# Minibinder swaps against a colicin-like immunity protein

A tryptophan, its broad ring flanked by charged and polar side chains, marked the helical site on this target, the self-protective colicin-like immunity protein from Actinomycetes.

Target sequence: MSESSGEQWLREGACQSIQKYRAGKITLRSLVNDLSSIFLELEELPYGEELRSQWWELEQIYAVALDRGYLHELPRQDELDIQETLDVLERLLS

Starting minibinder, 77 residues: SIEDIRREILETISALEKLLPKVKDPEDREALTFLIERLSRRYVALGKGGVTAKELGHVFEDIGIAKRQIPRIAAKQ

In silico complex, binder last:
Amino acid sequence: MSESSGEQWLREGACQSIQKYRAGKITLRSLVNDLSSIFLELEELPYGEELRSQWWELEQIYAVALDRGYLHELPRQDELDIQETLDVLERLLS
Amino acid sequence: SIEDIRREILETISALEKLLPKVKDPEDREALTFLIERLSRRYVALGKGGVTAKELGHVFEDIGIAKRQIPRIAAKQ
Repeated sequence: MSESSGEQWLREGACQSIQKYRAGKITLRSLVNDLSSIFLELEELPYGEELRSQWWELEQIYAVALDRGYLHELPRQDELDIQETLDVLERLLS
Repeated sequence: SIEDIRREILETISALEKLLPKVKDPEDREALTFLIERLSRRYVALGKGGVTAKELGHVFEDIGIAKRQIPRIAAKQ
């Protein structure tokens, strides 16, 4: 698959944001915001539908936590689900 | 129907957008902005077709979340 320099830059930016989140340096809201802007640019690529599916799952975890009032202390299962989603995203972006 | 769902999304976005200028708390503003942006993407995706049953369930949940957040946030103002 051919990859433009702009595409590579966006993929690297997304991976950087994921790594910052795993290291505890940014919040889930910041991660969601960062990925939203990047993934809209990547949406039309061959793997874009899979990317959108995983990105939407991550946003769903945030949305439910917002609704239920536990954004500042996520349940253990949500943390595990986030990590699994991020693992898939990193593989799609690699 | 998909058209009924899309109409409800637009109505929900309108309500969120009407509330947003009145909200001072940064976290509440971020929550409203997130909901508007996410619902807007749902609206577009439904128009393209190909949305899975799981994704459609998330659309209904997003609408519900927004409808619950509106009075909660409005009551703080």

That tryptophan was the target's W56. The site also included the basic R52, the acidic E59 and D67, and a hydrophobic patch of V32, Y62, A63 and L66. The binder met this surface with its second and third helices.

Each mutant was made from the best design so far, called the baseline, and compared with it. All structures and effects came from computation, not from experiment.

## F34N, L35R and Q69N

Once F34N, L35R and Q69N were introduced, the predicted interaction weakened sharply. On binder helix 2, F34 had rested against the target's V32, E59, Y62 and A63, and L35 against its L66, while Q69 on helix 3 had only grazed the site. The mutant could not be placed reliably. Polar side chains probably suited the hydrophobic patch poorly, though no swap was isolated.

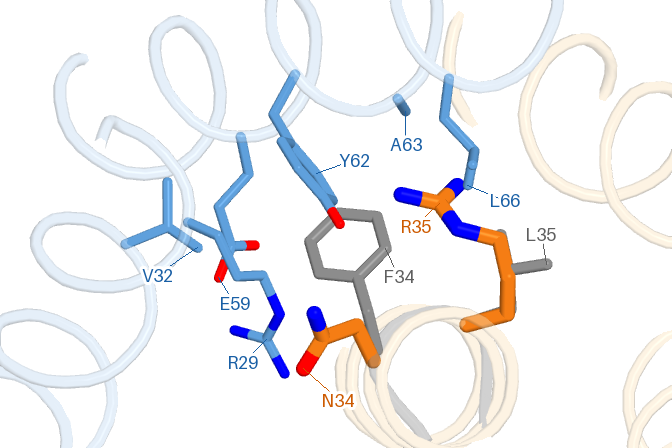
F34N and L35R laid onto the earlier pose near target V32, Y62 and L66, with old side chains gray, new ones orange and target residues blue. In every panel, a dashed line is a polar contact in that particular model; only those that persist from model to model count as bonds in the text.

## R42K

The binder with R42K was predicted to outbind the baseline. On helix 2, arginine had leaned on target W56 and hydrogen-bonded to target Q60. Lysine kept only the W56 contact, while the backbone of binder G50 gained a hydrogen bond to target R52. The local contacts did not explain the gain. This mutant became the baseline.

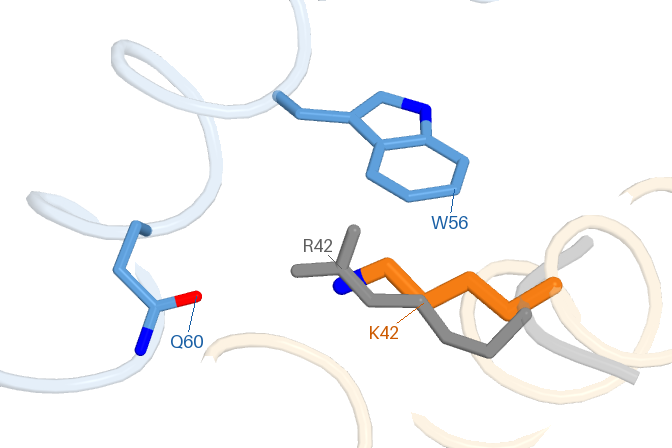
R42K with target W56 and Q60.

## F34V

For the F34V mutant, the computed affinity declined steeply. Valine made no lasting contact where phenylalanine had spanned the hydrophobic patch. The binder's A31 and L35 also left target L66, and its R38 lost a salt bridge to target E59, losses that new contacts along helix 3 did not offset. Hydrophobicity alone seemed insufficient without the ring's reach, and F34 stayed.

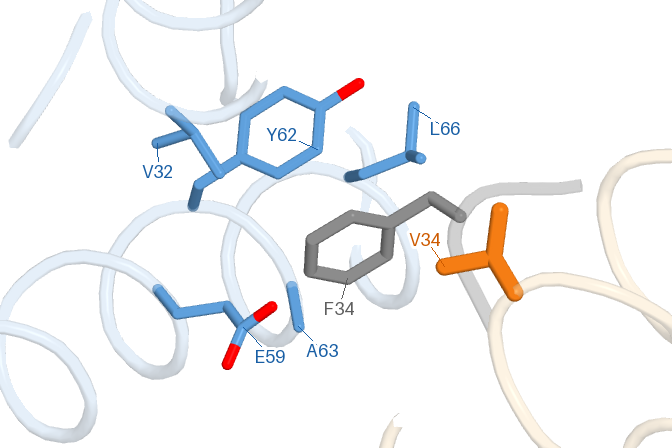
F34V with target V32, E59, Y62, A63 and L66.

## R68H

With R68H in place, the modelled interaction persisted essentially unaltered. The helix 3 arginine had formed a salt bridge with target D67, and histidine instead lay against that aspartate and hydrogen-bonded to it. One polar partner apparently stood in for another. The baseline kept R68.

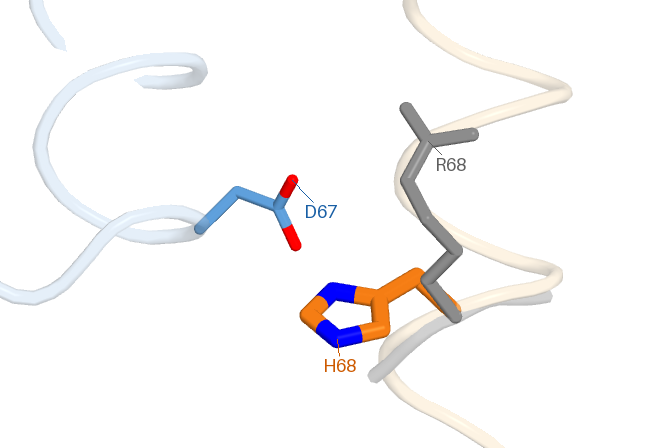
R68H with target D67.

## E27D, E55D and E61N

The binder with E27D, E55D and E61N underperformed the baseline in the prediction. On helix 2, the shorter D27 lost a hydrogen bond to target H72. On helix 3, D55 still reached target R52 and W56, and N61 still bonded to target Q60. Elsewhere, binder L35 and G50 lost their holds on target L66 and R52. No single swap could be blamed, and none was kept.

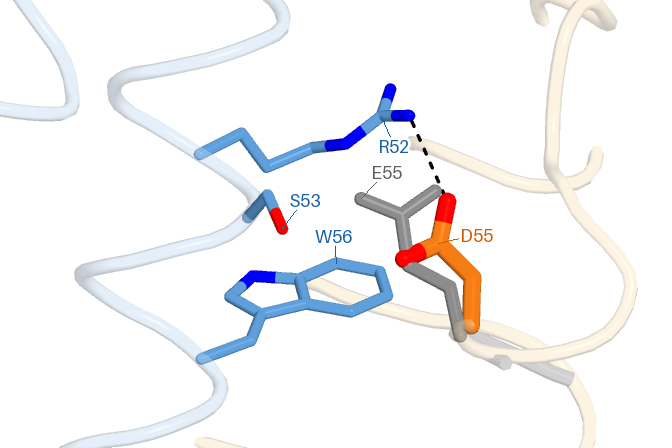
E55D with target R52, S53 and W56.

## E30D and R41S

For the mutant carrying E30D and R41S, the predicted affinity improved. Both sat on helix 2. D30 preserved the salt bridge to target R29 and also nestled against it. R41 had touched the target's L40 and W55 and paired with its E59, whereas serine only brushed the target's W55 and W56. Binder H58 gained a hydrogen bond to target Q60. A closer fit at R29 or less bulk beside the tryptophans may have helped, and both swaps entered the baseline.

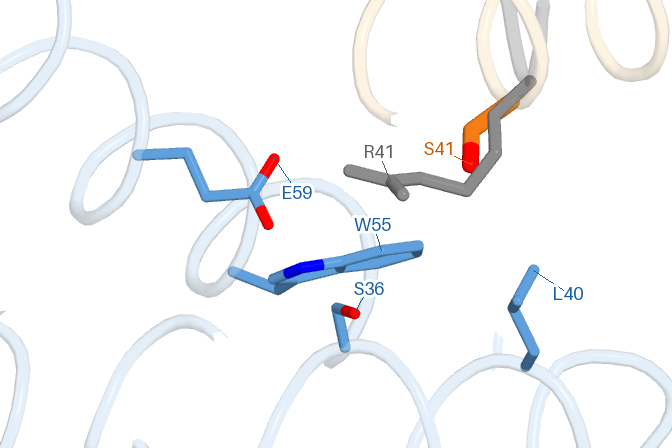
R41S with target S36, L40, W55 and E59.

## E27L and G50S

After E27L and G50S were introduced, the computed interaction stayed about the same. Binder E27 had only skimmed target H72 in this baseline, so little was given up when leucine found no partner. In the binder's loop, S50 kept the backbone hydrogen bond to target R52 and added a side-chain bond. Binder F34 lost target V32, and H58 lost target W56 and E57, perhaps cancelling that gain. Neither swap was retained.

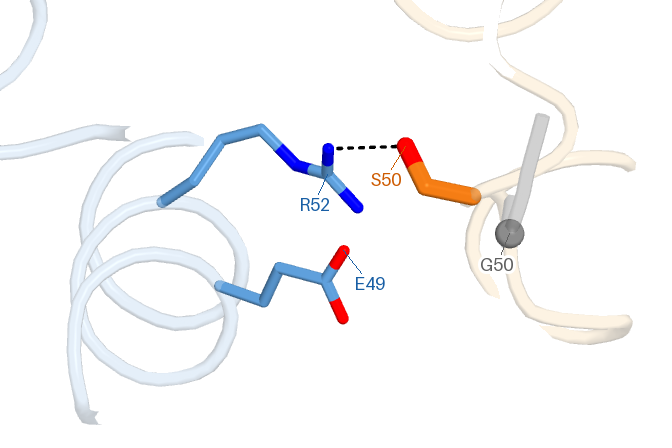
G50S with target E49 and R52.

## E55W and R68M

The binder with E55W and R68M was predicted to fall far short of the baseline. These helix 3 swaps removed the charges that had paired with target R52 and D67, respectively, and put a bulky ring where glutamate had lain against target W56. No dependable binding arrangement emerged, so lost charge pairing and crowding remained only plausible causes.

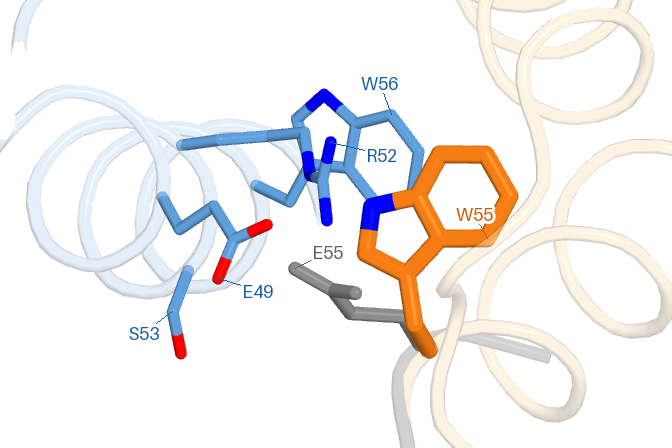
E55W laid onto the earlier pose, with target E49, R52, S53 and W56.

## K42R

For the K42R mutant, the expected affinity dropped substantially. Arginine lay against target W56 as lysine had, but other helix 2 contacts shifted. The binder's D30 lost its salt bridge to target R29, its F34 left target V32 and its A45 left W56, while its E27 and E37 gained partners. The larger guanidinium group may have disturbed the seating of the helix. K42 stayed.

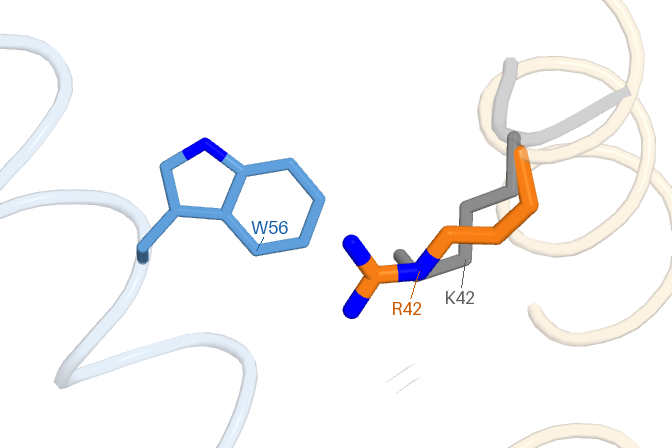
K42R with target W56, the old binder laid onto the new pose.

## S41M, E55D and I65R

Once S41M, E55D and I65R were made, the modelled interaction became much weaker. Binder S41 had sat lightly by the target's tryptophans, E55 had paired with target R52, and I65 on helix 3 had covered target A63, V64 and D67. The mutant's placement was too uncertain to read contacts from. D55 had kept its contacts in an earlier mutant, which cast more suspicion on bulk at 41 or charge at 65.

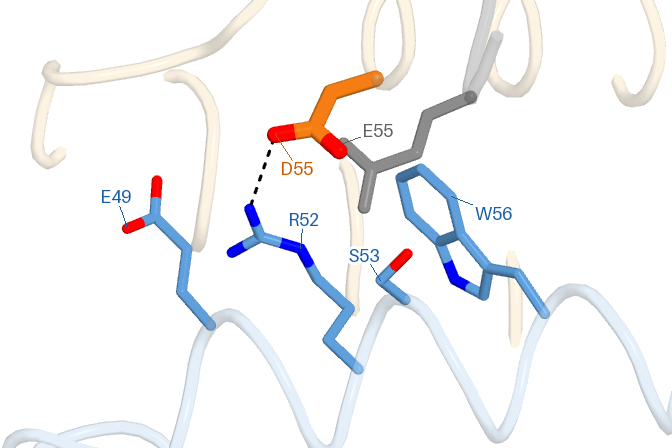
E55D with target E49, R52, S53 and W56.

## F34H and L35I

The binder with F34H and L35I trailed the baseline by a wide margin in predicted binding. Of phenylalanine's target partners, histidine kept only Y62. Isoleucine failed to hold target L66, as did binder A31, and binder R72 let go of target D67. A smaller, more polar ring beside a β-branched residue probably covered the hydrophobic patch poorly. Both swaps were dropped.

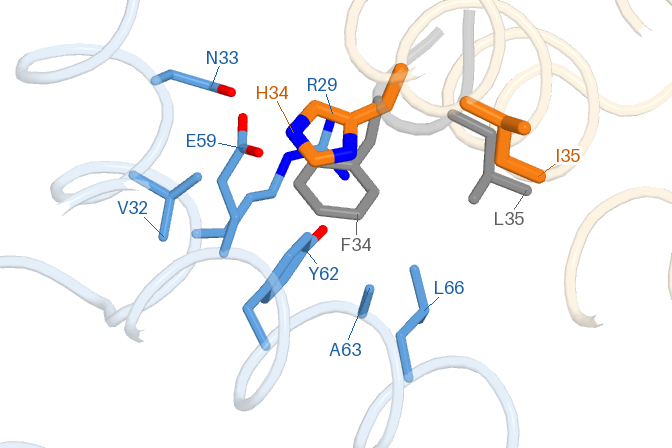
F34H and L35I with target R29, V32, E59, Y62, A63 and L66.

## A31T and K42R

For the mutant with A31T and K42R, the computed affinity fell heavily. On helix 2, alanine had fitted against target L66, which threonine hardly reached, and binder L35 lost that leucine too. R42 still met target W56, but binder K48 lost its salt bridge to target E44. K42R alone had already been very costly on this baseline, so the effect of A31T remained unclear.

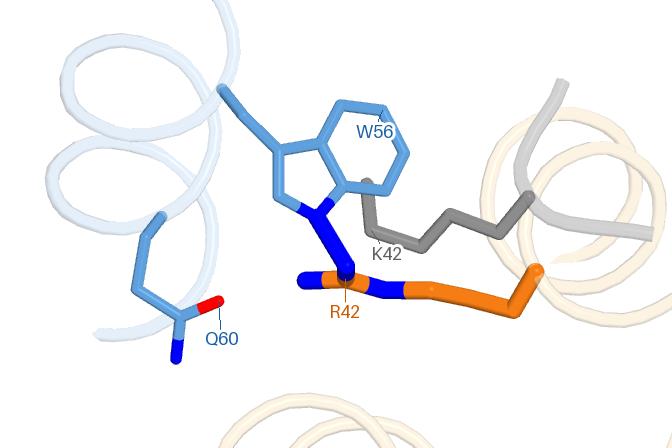
K42R with target W56 and Q60.

## R38Q, E61I and I65V

Once R38Q, E61I and I65V were introduced, the predicted interaction strengthened. On helix 2, R38 had paired with target E59 and bonded to target Q60. Glutamine stayed against E59 but hydrogen-bonded to the target's S36 and W55, while binder K42 took over the E59 salt bridge and S41 settled against W55.

On helix 3, I61 lay against target Q60 as glutamate had, and V65 kept target A63 and D67 but not V64. The new hydrogen bonds may have helped, as may removing a negative charge near an acidic surface. All three swaps joined the baseline, their separate contributions unknown.

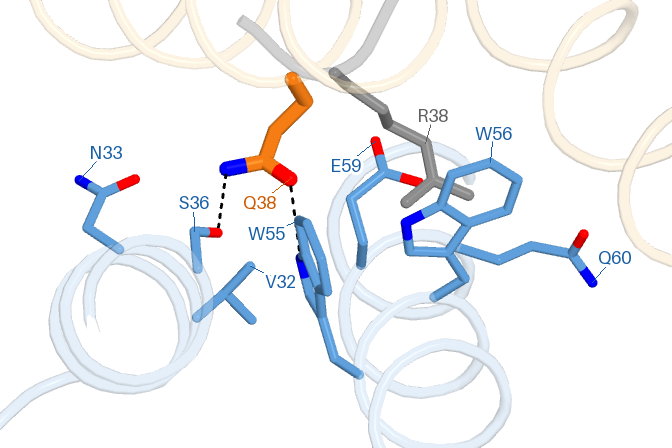
R38Q with target S36, W55, E59 and Q60.

## K42R alongside Q38, I61 and V65

The binder with K42R was computed to bind far more weakly than the new baseline. Arginine reproduced lysine's contact with target W56 and its salt bridge to target E59, so its own contacts offered no explanation. Nearby, binder Q38 and S41 lost their links to target W55, and F34 left target V32, again suggesting an indirect effect on helix 2. Lysine was retained.

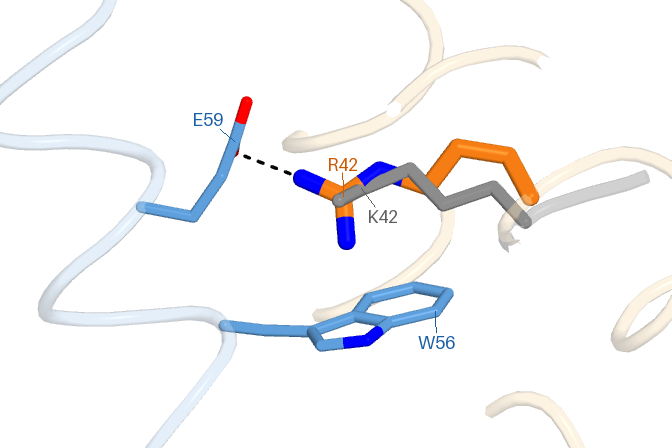
K42R with target W56 and E59.

## E37Q, K42L and E55V

For the mutant combining E37Q, K42L and E55V, the modelled affinity declined greatly. On helix 2, Q37 turned a faint contact with target N33 into a hydrogen bond, and L42 stayed on target W56 but could not pair with target E59. Binder V55 lost both R52 and W56 of the target. The missing salt bridges were a likely cause, and the baseline stood.

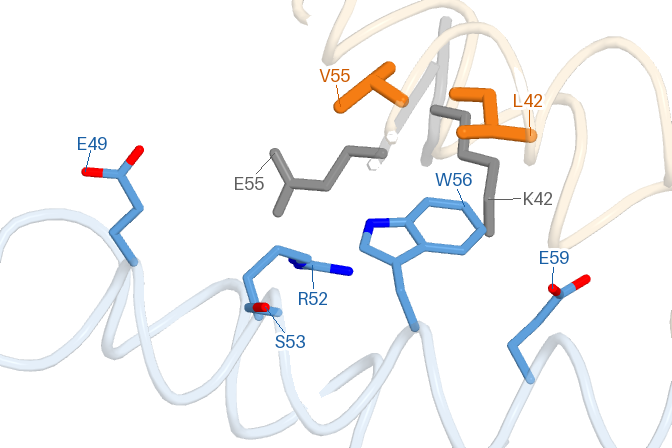
K42L and E55V with target R52, W56 and E59.

## R68A

With R68A introduced, the predicted interaction weakened drastically. Alanine could not form the salt bridge to target D67, and the binder adopted a different pose, with A68 against target G6. Since histidine had been tolerated here in an earlier baseline, a polar partner for D67 seemed to help hold helix 3 in place. R68 stayed.

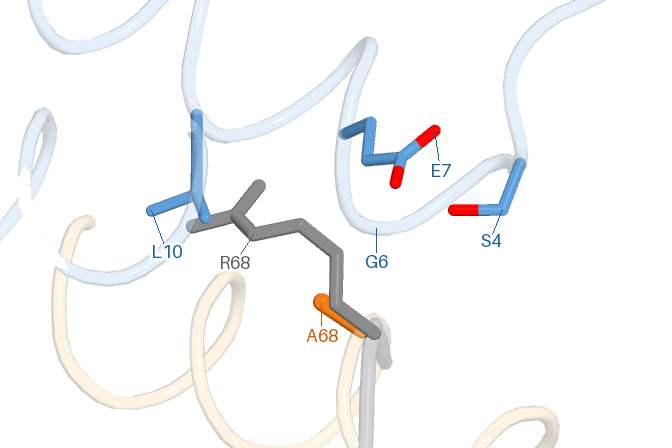
R68A with target S4, G6, E7 and L10, the old binder laid onto the new pose.

## The combination of E30D, R38Q, R41S, R42K, E61I and I65V

The best design overall carried these six swaps. Its interface was modelled with confidence, and it was predicted to bind far better than the starting design.

Final sequence: SIEDIRREILETISALEKLLPKVKDPEDRDALTFLIEQLSSKYVALGKGGVTAKELGHVFIDIGVAKRQIPRIAAKQ

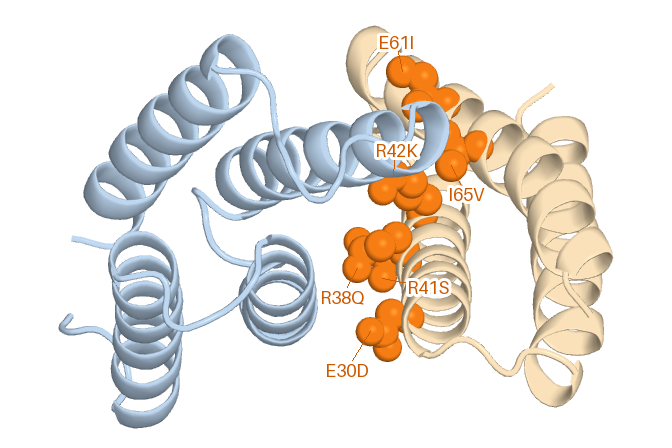
The whole final complex, with the target pale blue, the binder pale orange and side chains that differ from the start as orange spheres.

## What the predictions favored

At the target's hydrophobic patch, the predictions favored a large nonpolar ring at binder position 34, with A31 and L35 covering target L66. Beside target W56 and E59, they favored lysine at 42. Binder position 68 needed a polar partner for target D67, either arginine or histidine. An acid at binder 55 appeared to suit target R52, although that position was only changed alongside others.

Other preferences came in groups. The binder did better with aspartate at 30 facing target R29 together with a small serine at 41. It also gained from glutamine at 38, bonding to target S36 and W55, together with aliphatic residues at 61 and 65.

The clearest things to avoid in the binder were valine at 34, alanine at 68 and arginine at 42, despite its sharing lysine's charge. Combined swaps also argued, less directly, against polar residues at 34 and nonpolar replacements for the salt bridges at 42 and 55.